A binder has to cover greasy side chains on its target while replacing the hydrogen bonds that polar groups lose when water is pushed out. The site here poses both problems, mixing aromatic and aliphatic residues with serines and exposed backbone. The target is a Tox-ART-HYD1 domain-containing protein from Blattoidea, possibly one domain of it, and the binder is a 63-residue miniprotein.

Target sequence: MVMLYHYTSSDGCFGIISEGFIRSSKDTTRDAMLGQGVYLTSPPPWTDGKKIVMNNWDGQSESVFLDKLDHINYFIAFDSRYLHFVRKASGPRDVWMVPYDIDLDKVPHSIHMRGSNVTVAESLGYL

Starting binder: MIKKLRFSFKTMSEIERFKDGVEERVDEIESLAISYDRERKELILDVAVDEDDVEDVLDVFNQ

Here is the predicted structure of the unmutated complex.
């Protein structure tokens, strides 16, 4: 069992909770190294943010990493046992992928603000 | 006793600023939960705090 994380920005999180899906990447550039799918990583949210950024934006200088910290402010956590067809990239980066849009109504998950006790839900909040 | 308060916002930035304001006034927040109301197209923040802190949370919201 491996816990996998999708790190995202405030705008990314809003898109996800408003739609109820994490949409697959349709881009075949470097950021889509395993093909079309939803990209995930295993470094947990208490990992130093610089390390997460350097893992997710390979080839970036350390001077650019501060600009990317906003892109890891939120995350969706998954237990990999509930992700069908998950693939791991070979090589030094921690990169995982599923070849489909993740429907948050059908996959066990949790959504959080990194470095905070804030919980995010994809539907109307319950008291 | 823990009380739950519900607020609505239009943007994530508004929630983040409100959260920062509450954290300046309240030592211990039991929980913060963000959700989205698809019918109203609004973000919802549920705040759980000790009843003694409720007025401070409301003051932040109303400033």
């Amino acid at each position: 069992m491996v816990m996998l994380y999708h790190y995202t920005s405030s705008d990314g999180c809003f898109g996800i909770i408003s739609e109820g899906f994490i949409r697959s990447s349709k881009d075949t550039t470097r950021d889509a190294m395993l093909g079309q799918g939803v990209y995930l990583t295993s470094p947990p949210p208490w990992t130093d943010g610089k390390k997460i950024v350097m893992n997710n934006w390979d080839g970036q200088s350390e001077s650019v990493f501060l600009d990317k910290l906003d892109h890891i402010n939120y995350f969706i956590a998954f237990d990999s046992r509930y992700l069908h067809f998950v693939r791991k990239a070979s090589g030094p980066r921690d990169v995982w992928m599923v070849p489909y849009d993740i429907d948050l109504d059908k996959v066990p998950h949790s959504i959080h603000m990194r470095g905070s006790n804030v919980t995010v839900a994809e539907s109307l909040g319950y008291l | 006793m823990i009380k739950k308060l519900r607020f609505s916002f239009k943007t994530m930035s508004e929630i983040e600023r409100f959260k920062d304001g509450v954290e300046e006034r309240v030592d211990e927040i039991e929980s913060l939960a963000i959700s989205y109301d698809r019918e109203r197209k609004e973000l919802i923040l549920d705040v759980a705090v000790d009843e003694d802190d409720v007025e401070d949370v409301l003051d932040v919201f109303n400033q």

All structures and outcomes here are computed, not measured, with each mutation's effect inferred from how a model rates the predicted interface. Mutations are always in the binder, and each design is made from and compared with the running best, initially the starting binder.

## Design 1: R6K

Arg6, in the binder's first strand, makes no steady contact with the target. The mutation is predicted to be tolerated, with essentially no change, and the running best stands. Lys6 finds no partner either, so this swap of positive side chains probably goes unnoticed at the interface.

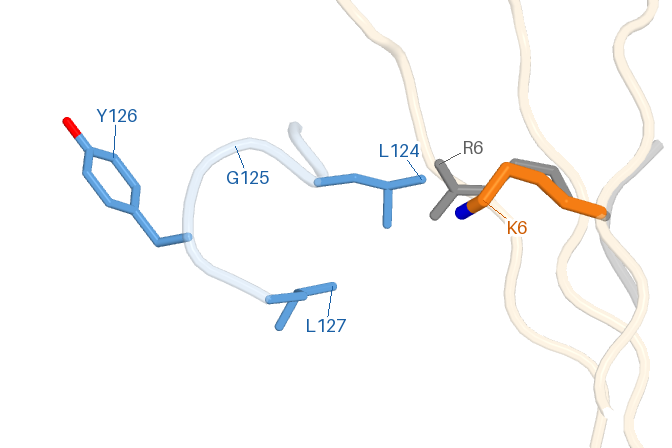
R6K near target Leu124 to Leu127, with the old side chain gray, the new one orange and target residues blue. Dashes in these pictures mark polar contacts in a single prediction; the text goes by what most predictions agree on, which may be fewer bonds.

## Design 2: R38E

Binder Arg38, in a loop, hydrogen-bonds to the backbone of target Ser18. Predicted binding is far weaker with glutamate, and the mutation is dropped. The binder has no reliable placement. A carboxylate cannot donate a hydrogen bond to a backbone carbonyl, and nearby target Glu19 may repel it.

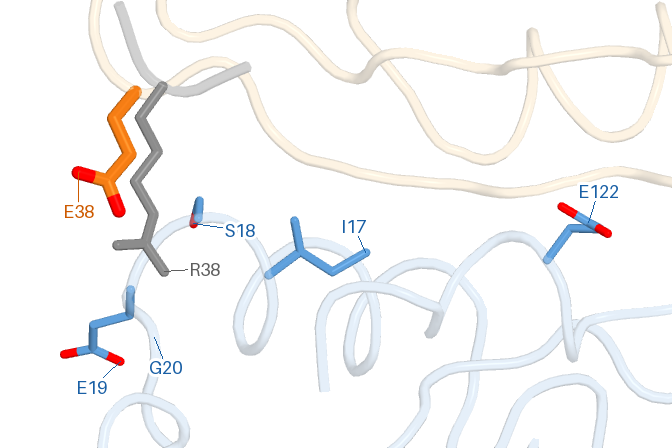
R38E with target Ile17, Ser18, Glu19, Gly20 and Glu122.

## Design 3: Y36F

Tyr36, in the binder's second strand, rests against Phe14, Ile17 and Ser18 of a target helix. Removing its hydroxyl is predicted to be tolerated, a near tie that leaves the running best in place. Phe36 keeps that packing and adds a backbone hydrogen bond with target Leu124. The ring seems to matter more than the hydroxyl.

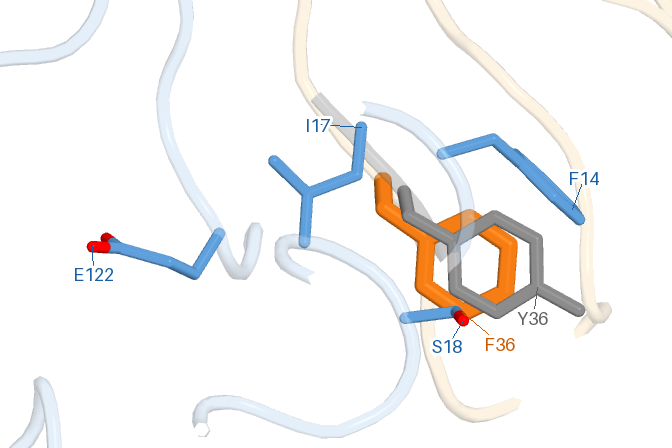
Y36F with target Phe14, Ile17, Ser18 and Glu122.

## Design 4: E30I, L32P, I34R

Binder loop residue Glu30 has no steady contact. Leu32, in the same loop, and Ile34, in the second strand, both lie against target Val118 and pair backbones with Thr119; Ile34 also meets Val120 and Ala121. The combination is predicted to be severely damaging and is discarded. No convincing complex emerges. Arginine puts a charge on a greasy patch and proline removes a backbone NH, but the mutations' effects cannot be separated.

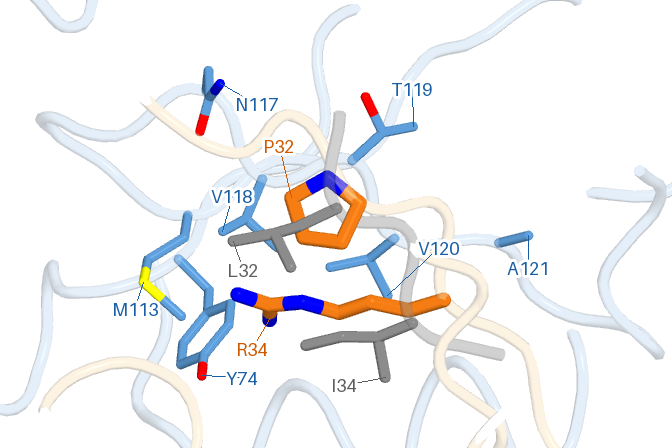
I34R and L32P laid onto the earlier pose, near target Met113 and Asn117 to Ala121.

## Design 5: Y36T

The binder's Tyr36 ring covers target Phe14, Ile17 and Ser18. With threonine, predicted binding is weaker, so tyrosine stays. The pose becomes uncertain. Since phenylalanine serves here, threonine is probably too small to cover the helix surface.

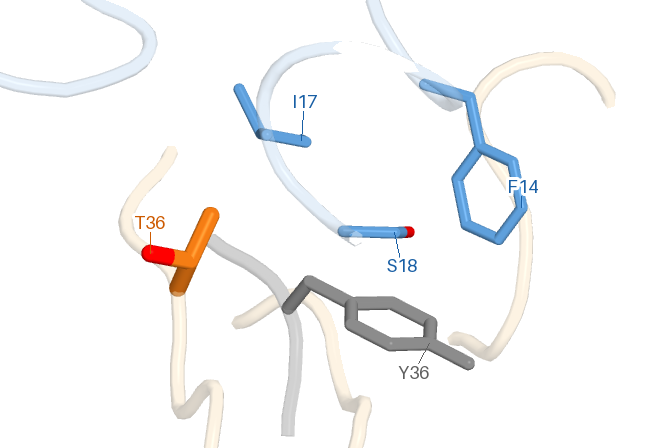
Y36T with target Phe14, Ile17 and Ser18.

## Design 6: I34Y

Binder Ile34 packs against target Val118 and Val120, while its backbone pairs with Thr119 and Ala121. Tyrosine is predicted to be very damaging and is not kept. The model cannot place this binder with confidence. A long, flat ring may not fit where a compact branched side chain lets the backbones meet.

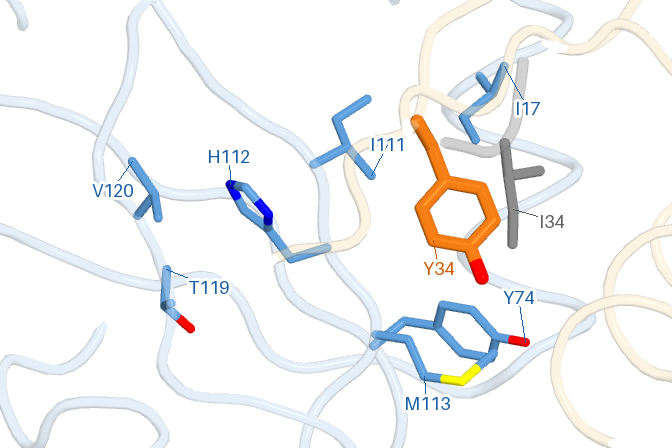
I34Y with target Ile17, Tyr74, Ile111 to Met113, Thr119 and Val120.

## Design 7: E28V, L32P, A48F

Neither Glu28, in the binder's loop, nor Ala48, in its third strand, steadily touches the target. Leu32 packs against target Val118 and pairs backbones with Thr119. Together the mutations are predicted to be advantageous, and this design becomes the running best.

The binder shifts. Pro32 lies on target Met113 and hydrogen-bonds through its backbone to His112 and Met113. Val28 grazes target Asn117 to Thr119, and Phe48 makes no steady contact. Binder Met12, Ile15 and Glu16 gain packing on target Cys13, Met113 and Tyr74, respectively, while binder Ile34 leaves Val118 and Thr119. The new alignment may explain the gain, though no single mutation can be credited. Proline at 32 is evidently acceptable in this company, unlike in design 4.

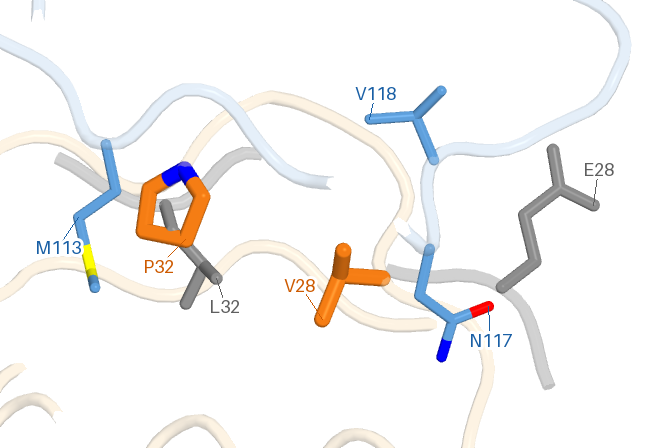
L32P and E28V near target Met113, Asn117 and Val118, with the old binder laid onto the new pose.

## Design 8: E16I

Glu16, in the binder's first helix, hydrogen-bonds to target Ser10 and Tyr74 and leans on the latter. Predicted binding becomes much weaker, and glutamate is retained. The mutant has no trustworthy pose. Isoleucine cannot accept hydrogen bonds, which likely leaves the target's hydroxyls without their partner.

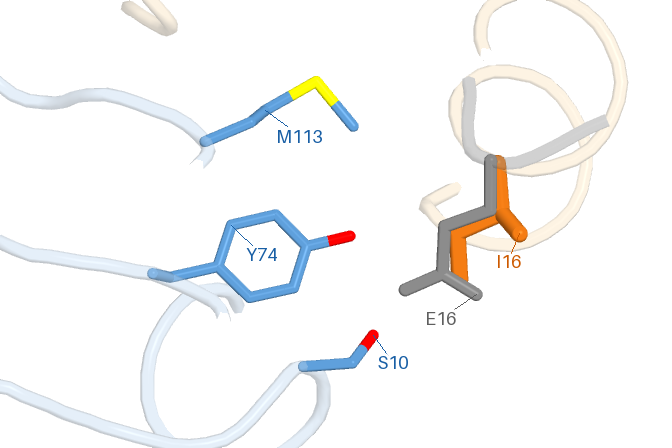
E16I with target Ser10, Tyr74 and Met113.

## Design 9: S31D

Binder loop residue Ser31 sits against target Phe75 and His112, with its backbone hydrogen-bonded to His112. Aspartate gives stronger predicted binding and joins the running best. Asp31 keeps those contacts and reaches the backbone of target Gly115, a hydrogen bond that plausibly steadies the loop. Elsewhere, binder Glu23 gains a hydrogen bond to target Ser116, while binder Pro32 and Ile34 lose packing on Met113.

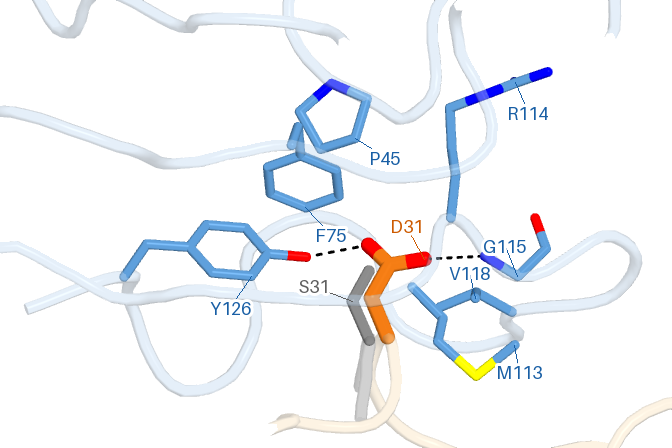
S31D with target Pro45, Phe75, Met113 to Gly115, Val118 and Tyr126.

## Design 10: D31Y

Binder Asp31 touches target Phe75 and His112 and hydrogen-bonds to Gly115. The mutation is predicted to be highly advantageous, making a new running best. Tyr31 gives up the Gly115 bond but nestles among target Pro45, Phe75, His112, Met113, Arg114, Val118 and Tyr126, and hydrogen-bonds to the backbone of Pro45 and Trp46. Binder Pro32 and Ile34 return to Met113. The ring appears to fill a pocket that smaller residues leave mostly empty, with the hydroxyl anchoring its far end.

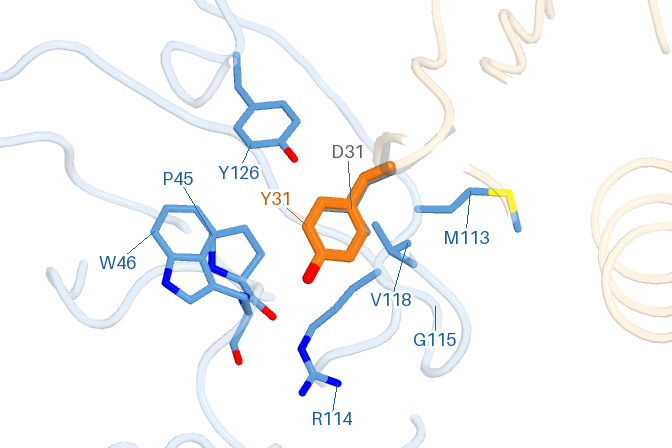
D31Y with target Pro45, Trp46, Met113 to Gly115, Val118 and Tyr126.

## Design 11: K19A, A33K, V57P

Lys19, in the binder's first helix, packs against target Met113. Ala33, in the second strand, brushes target Ile111 and His112, and Val57, in the second helix, has no steady contact. Predicted binding is far weaker, and the set is dropped. Ala19 still touches Met113 and Lys33 rests on His112, but binder Val28 loses its backbone bond with target Thr119 and Tyr31 loses Val118. These modest changes hardly explain the drop. Proline may disrupt the binder's helix, though it is not tested alone.

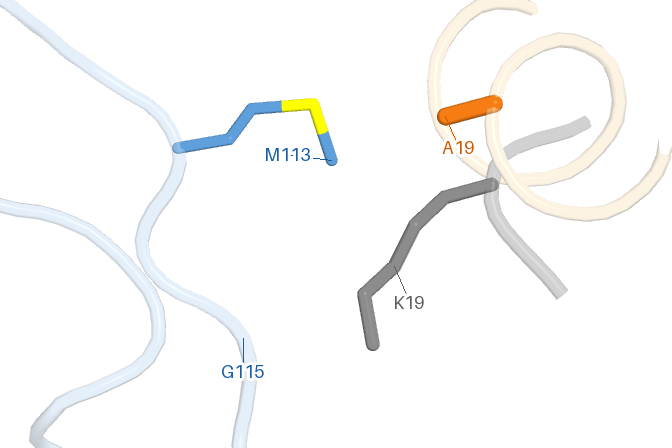
K19A with target Met113 and Gly115.

## Design 12: V26I, V28E, P32E

In the binder's loop, Val26 has no steady contact, Val28 pairs backbones with target Thr119, and Pro32 holds target His112 and Met113. The trio is predicted to be badly damaging, leaving the running best unchanged. No dependable pose remains. Replacing proline may loosen the loop, and the added charges may suit their surroundings poorly, but the cause is unresolved.

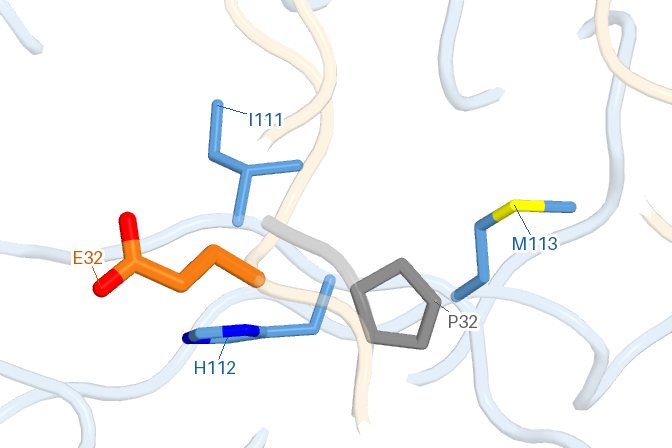
P32E laid onto the earlier pose, beside target Ile111, His112 and Met113.

## Design 13: A33K

Binder Ala33 only skims target Ile111 and His112. Alone, lysine is predicted to be tolerated, with no clear gain, so it is not adopted. Lys33 lies along His112, presumably with its charge in solvent. This points to K19A, V57P or the combination as the trouble in design 11.

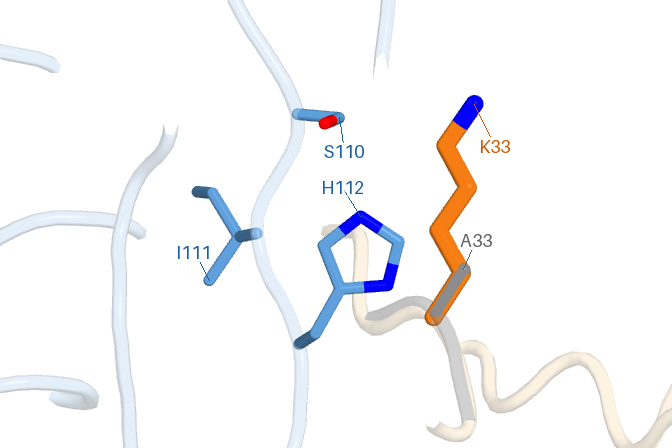
A33K with target Ser110, Ile111 and His112.

## Design 14: Y31F

Binder Tyr31 fills its pocket and hydrogen-bonds to the backbone of target Pro45 and Trp46. Without the hydroxyl, predicted binding is weaker, and tyrosine stays. Phe31 keeps most of the packing but loses those bonds, and the backbone links from binder Val28 to target Thr119 and from Pro32 to His112 also go. Unlike the hydroxyl at 36, this one appears to contribute.

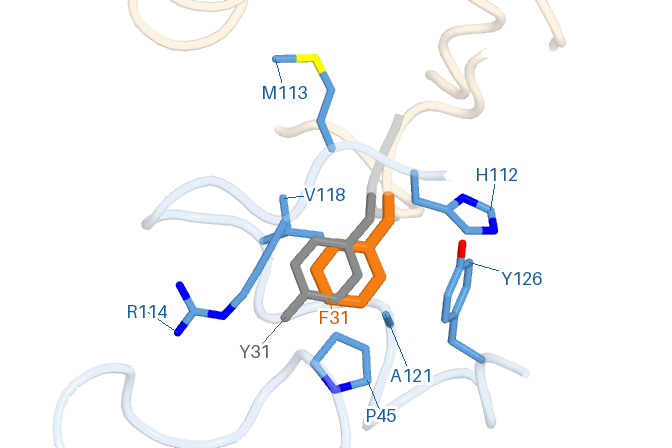
Y31F with target Pro45, His112 to Arg114, Val118, Ala121 and Tyr126.

## Design 15: V28Y, Y31V, L43K

Binder Val28 pairs backbones with target Thr119, Tyr31 occupies the pocket by Pro45, and Leu43, in the third strand, packs against target Phe14. This design is predicted to be strongly damaging and is set aside. The pose moves. Tyr28 adds a backbone bond with target Asn117 and Lys43 still meets Phe14, but Val31 covers less of the pocket, and binder Glu16 loses target Ser10. An underfilled pocket and a charge beside Phe14 are both plausible costs.

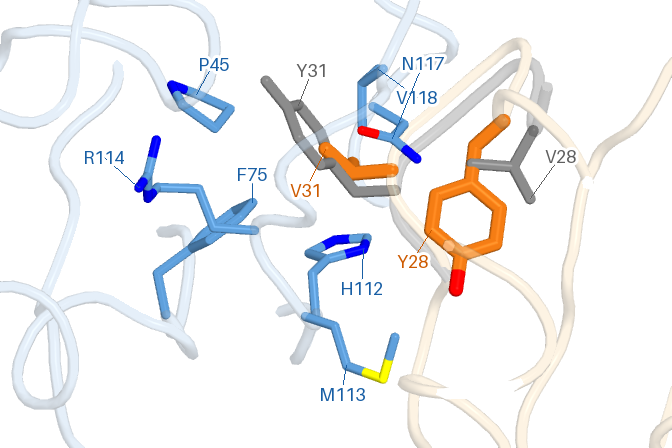
Y31V and V28Y with target Pro45, Phe75, His112 to Arg114, Asn117 and Val118.

## Design 16: Y31R

Binder Tyr31 spans the pocket from target His112 to the backbone of Pro45 and Trp46. Arginine makes predicted binding much weaker and is not carried forward. Arg31 leaves the pocket and only grazes target Asn117, while binder Val28 and Pro32 lose their backbone pairing with Thr119 and Met113. Length alone seems insufficient, and a positive charge may be unwelcome beside target Arg114.

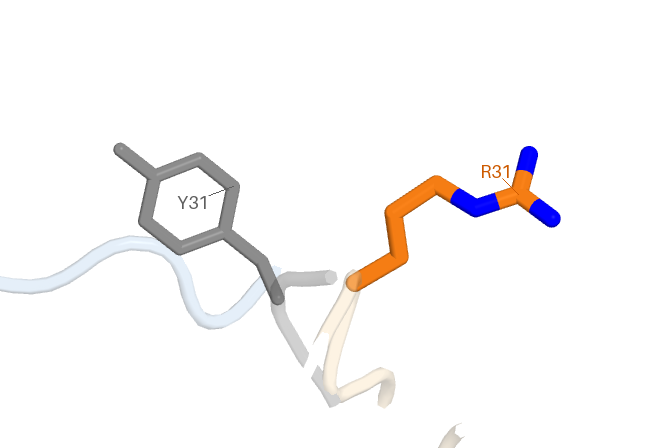
Y31R, with the old binder laid onto the new pose and no target residue close enough to draw.

## What the predictions favor

The overall best is design 10, which carries E28V, S31Y, L32P and A48F. Its interface is confidently modelled, and its predicted binding is far stronger than the starting binder's.

Final binder: MIKKLRFSFKTMSEIERFKDGVEERVDVIEYPAISYDRERKELILDVFVDEDDVEDVLDVFNQ

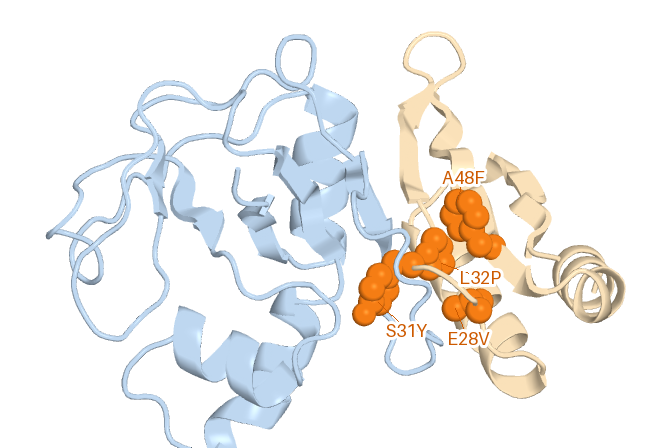
The final complex, with the target pale blue, the binder pale orange and side chains that differ from the start as orange spheres.

The predictions most clearly favor tyrosine at binder position 31, with its ring among target Phe75, His112 and Tyr126 and its hydroxyl on the backbone of Pro45 and Trp46. Around it, binder Val28, Pro32 and Ile34 pair backbones with target Thr119, Met113 and Ile111. Val28 and Pro32 arrive together with Phe48, so their separate worth is unknown.

Binder position 16 favors a hydrogen-bond acceptor such as glutamate for target Ser10 and Tyr74. Tests in the starting pose favor a compact hydrophobe at 34, an aromatic ring at 36 against the target helix, and arginine at 38, which in the final model forms a salt bridge with target Asp105. Binder Met12 and Leu43 cover target Phe14, while Ile15, Lys19 and Leu45 cover Met113, though none is tested alone. Positions 6 and 33 accept lysine.

The predictions argue against arginine or loss of the hydroxyl at binder position 31, isoleucine at 16, tyrosine at 34, a small residue at 36 and a negative charge at 38.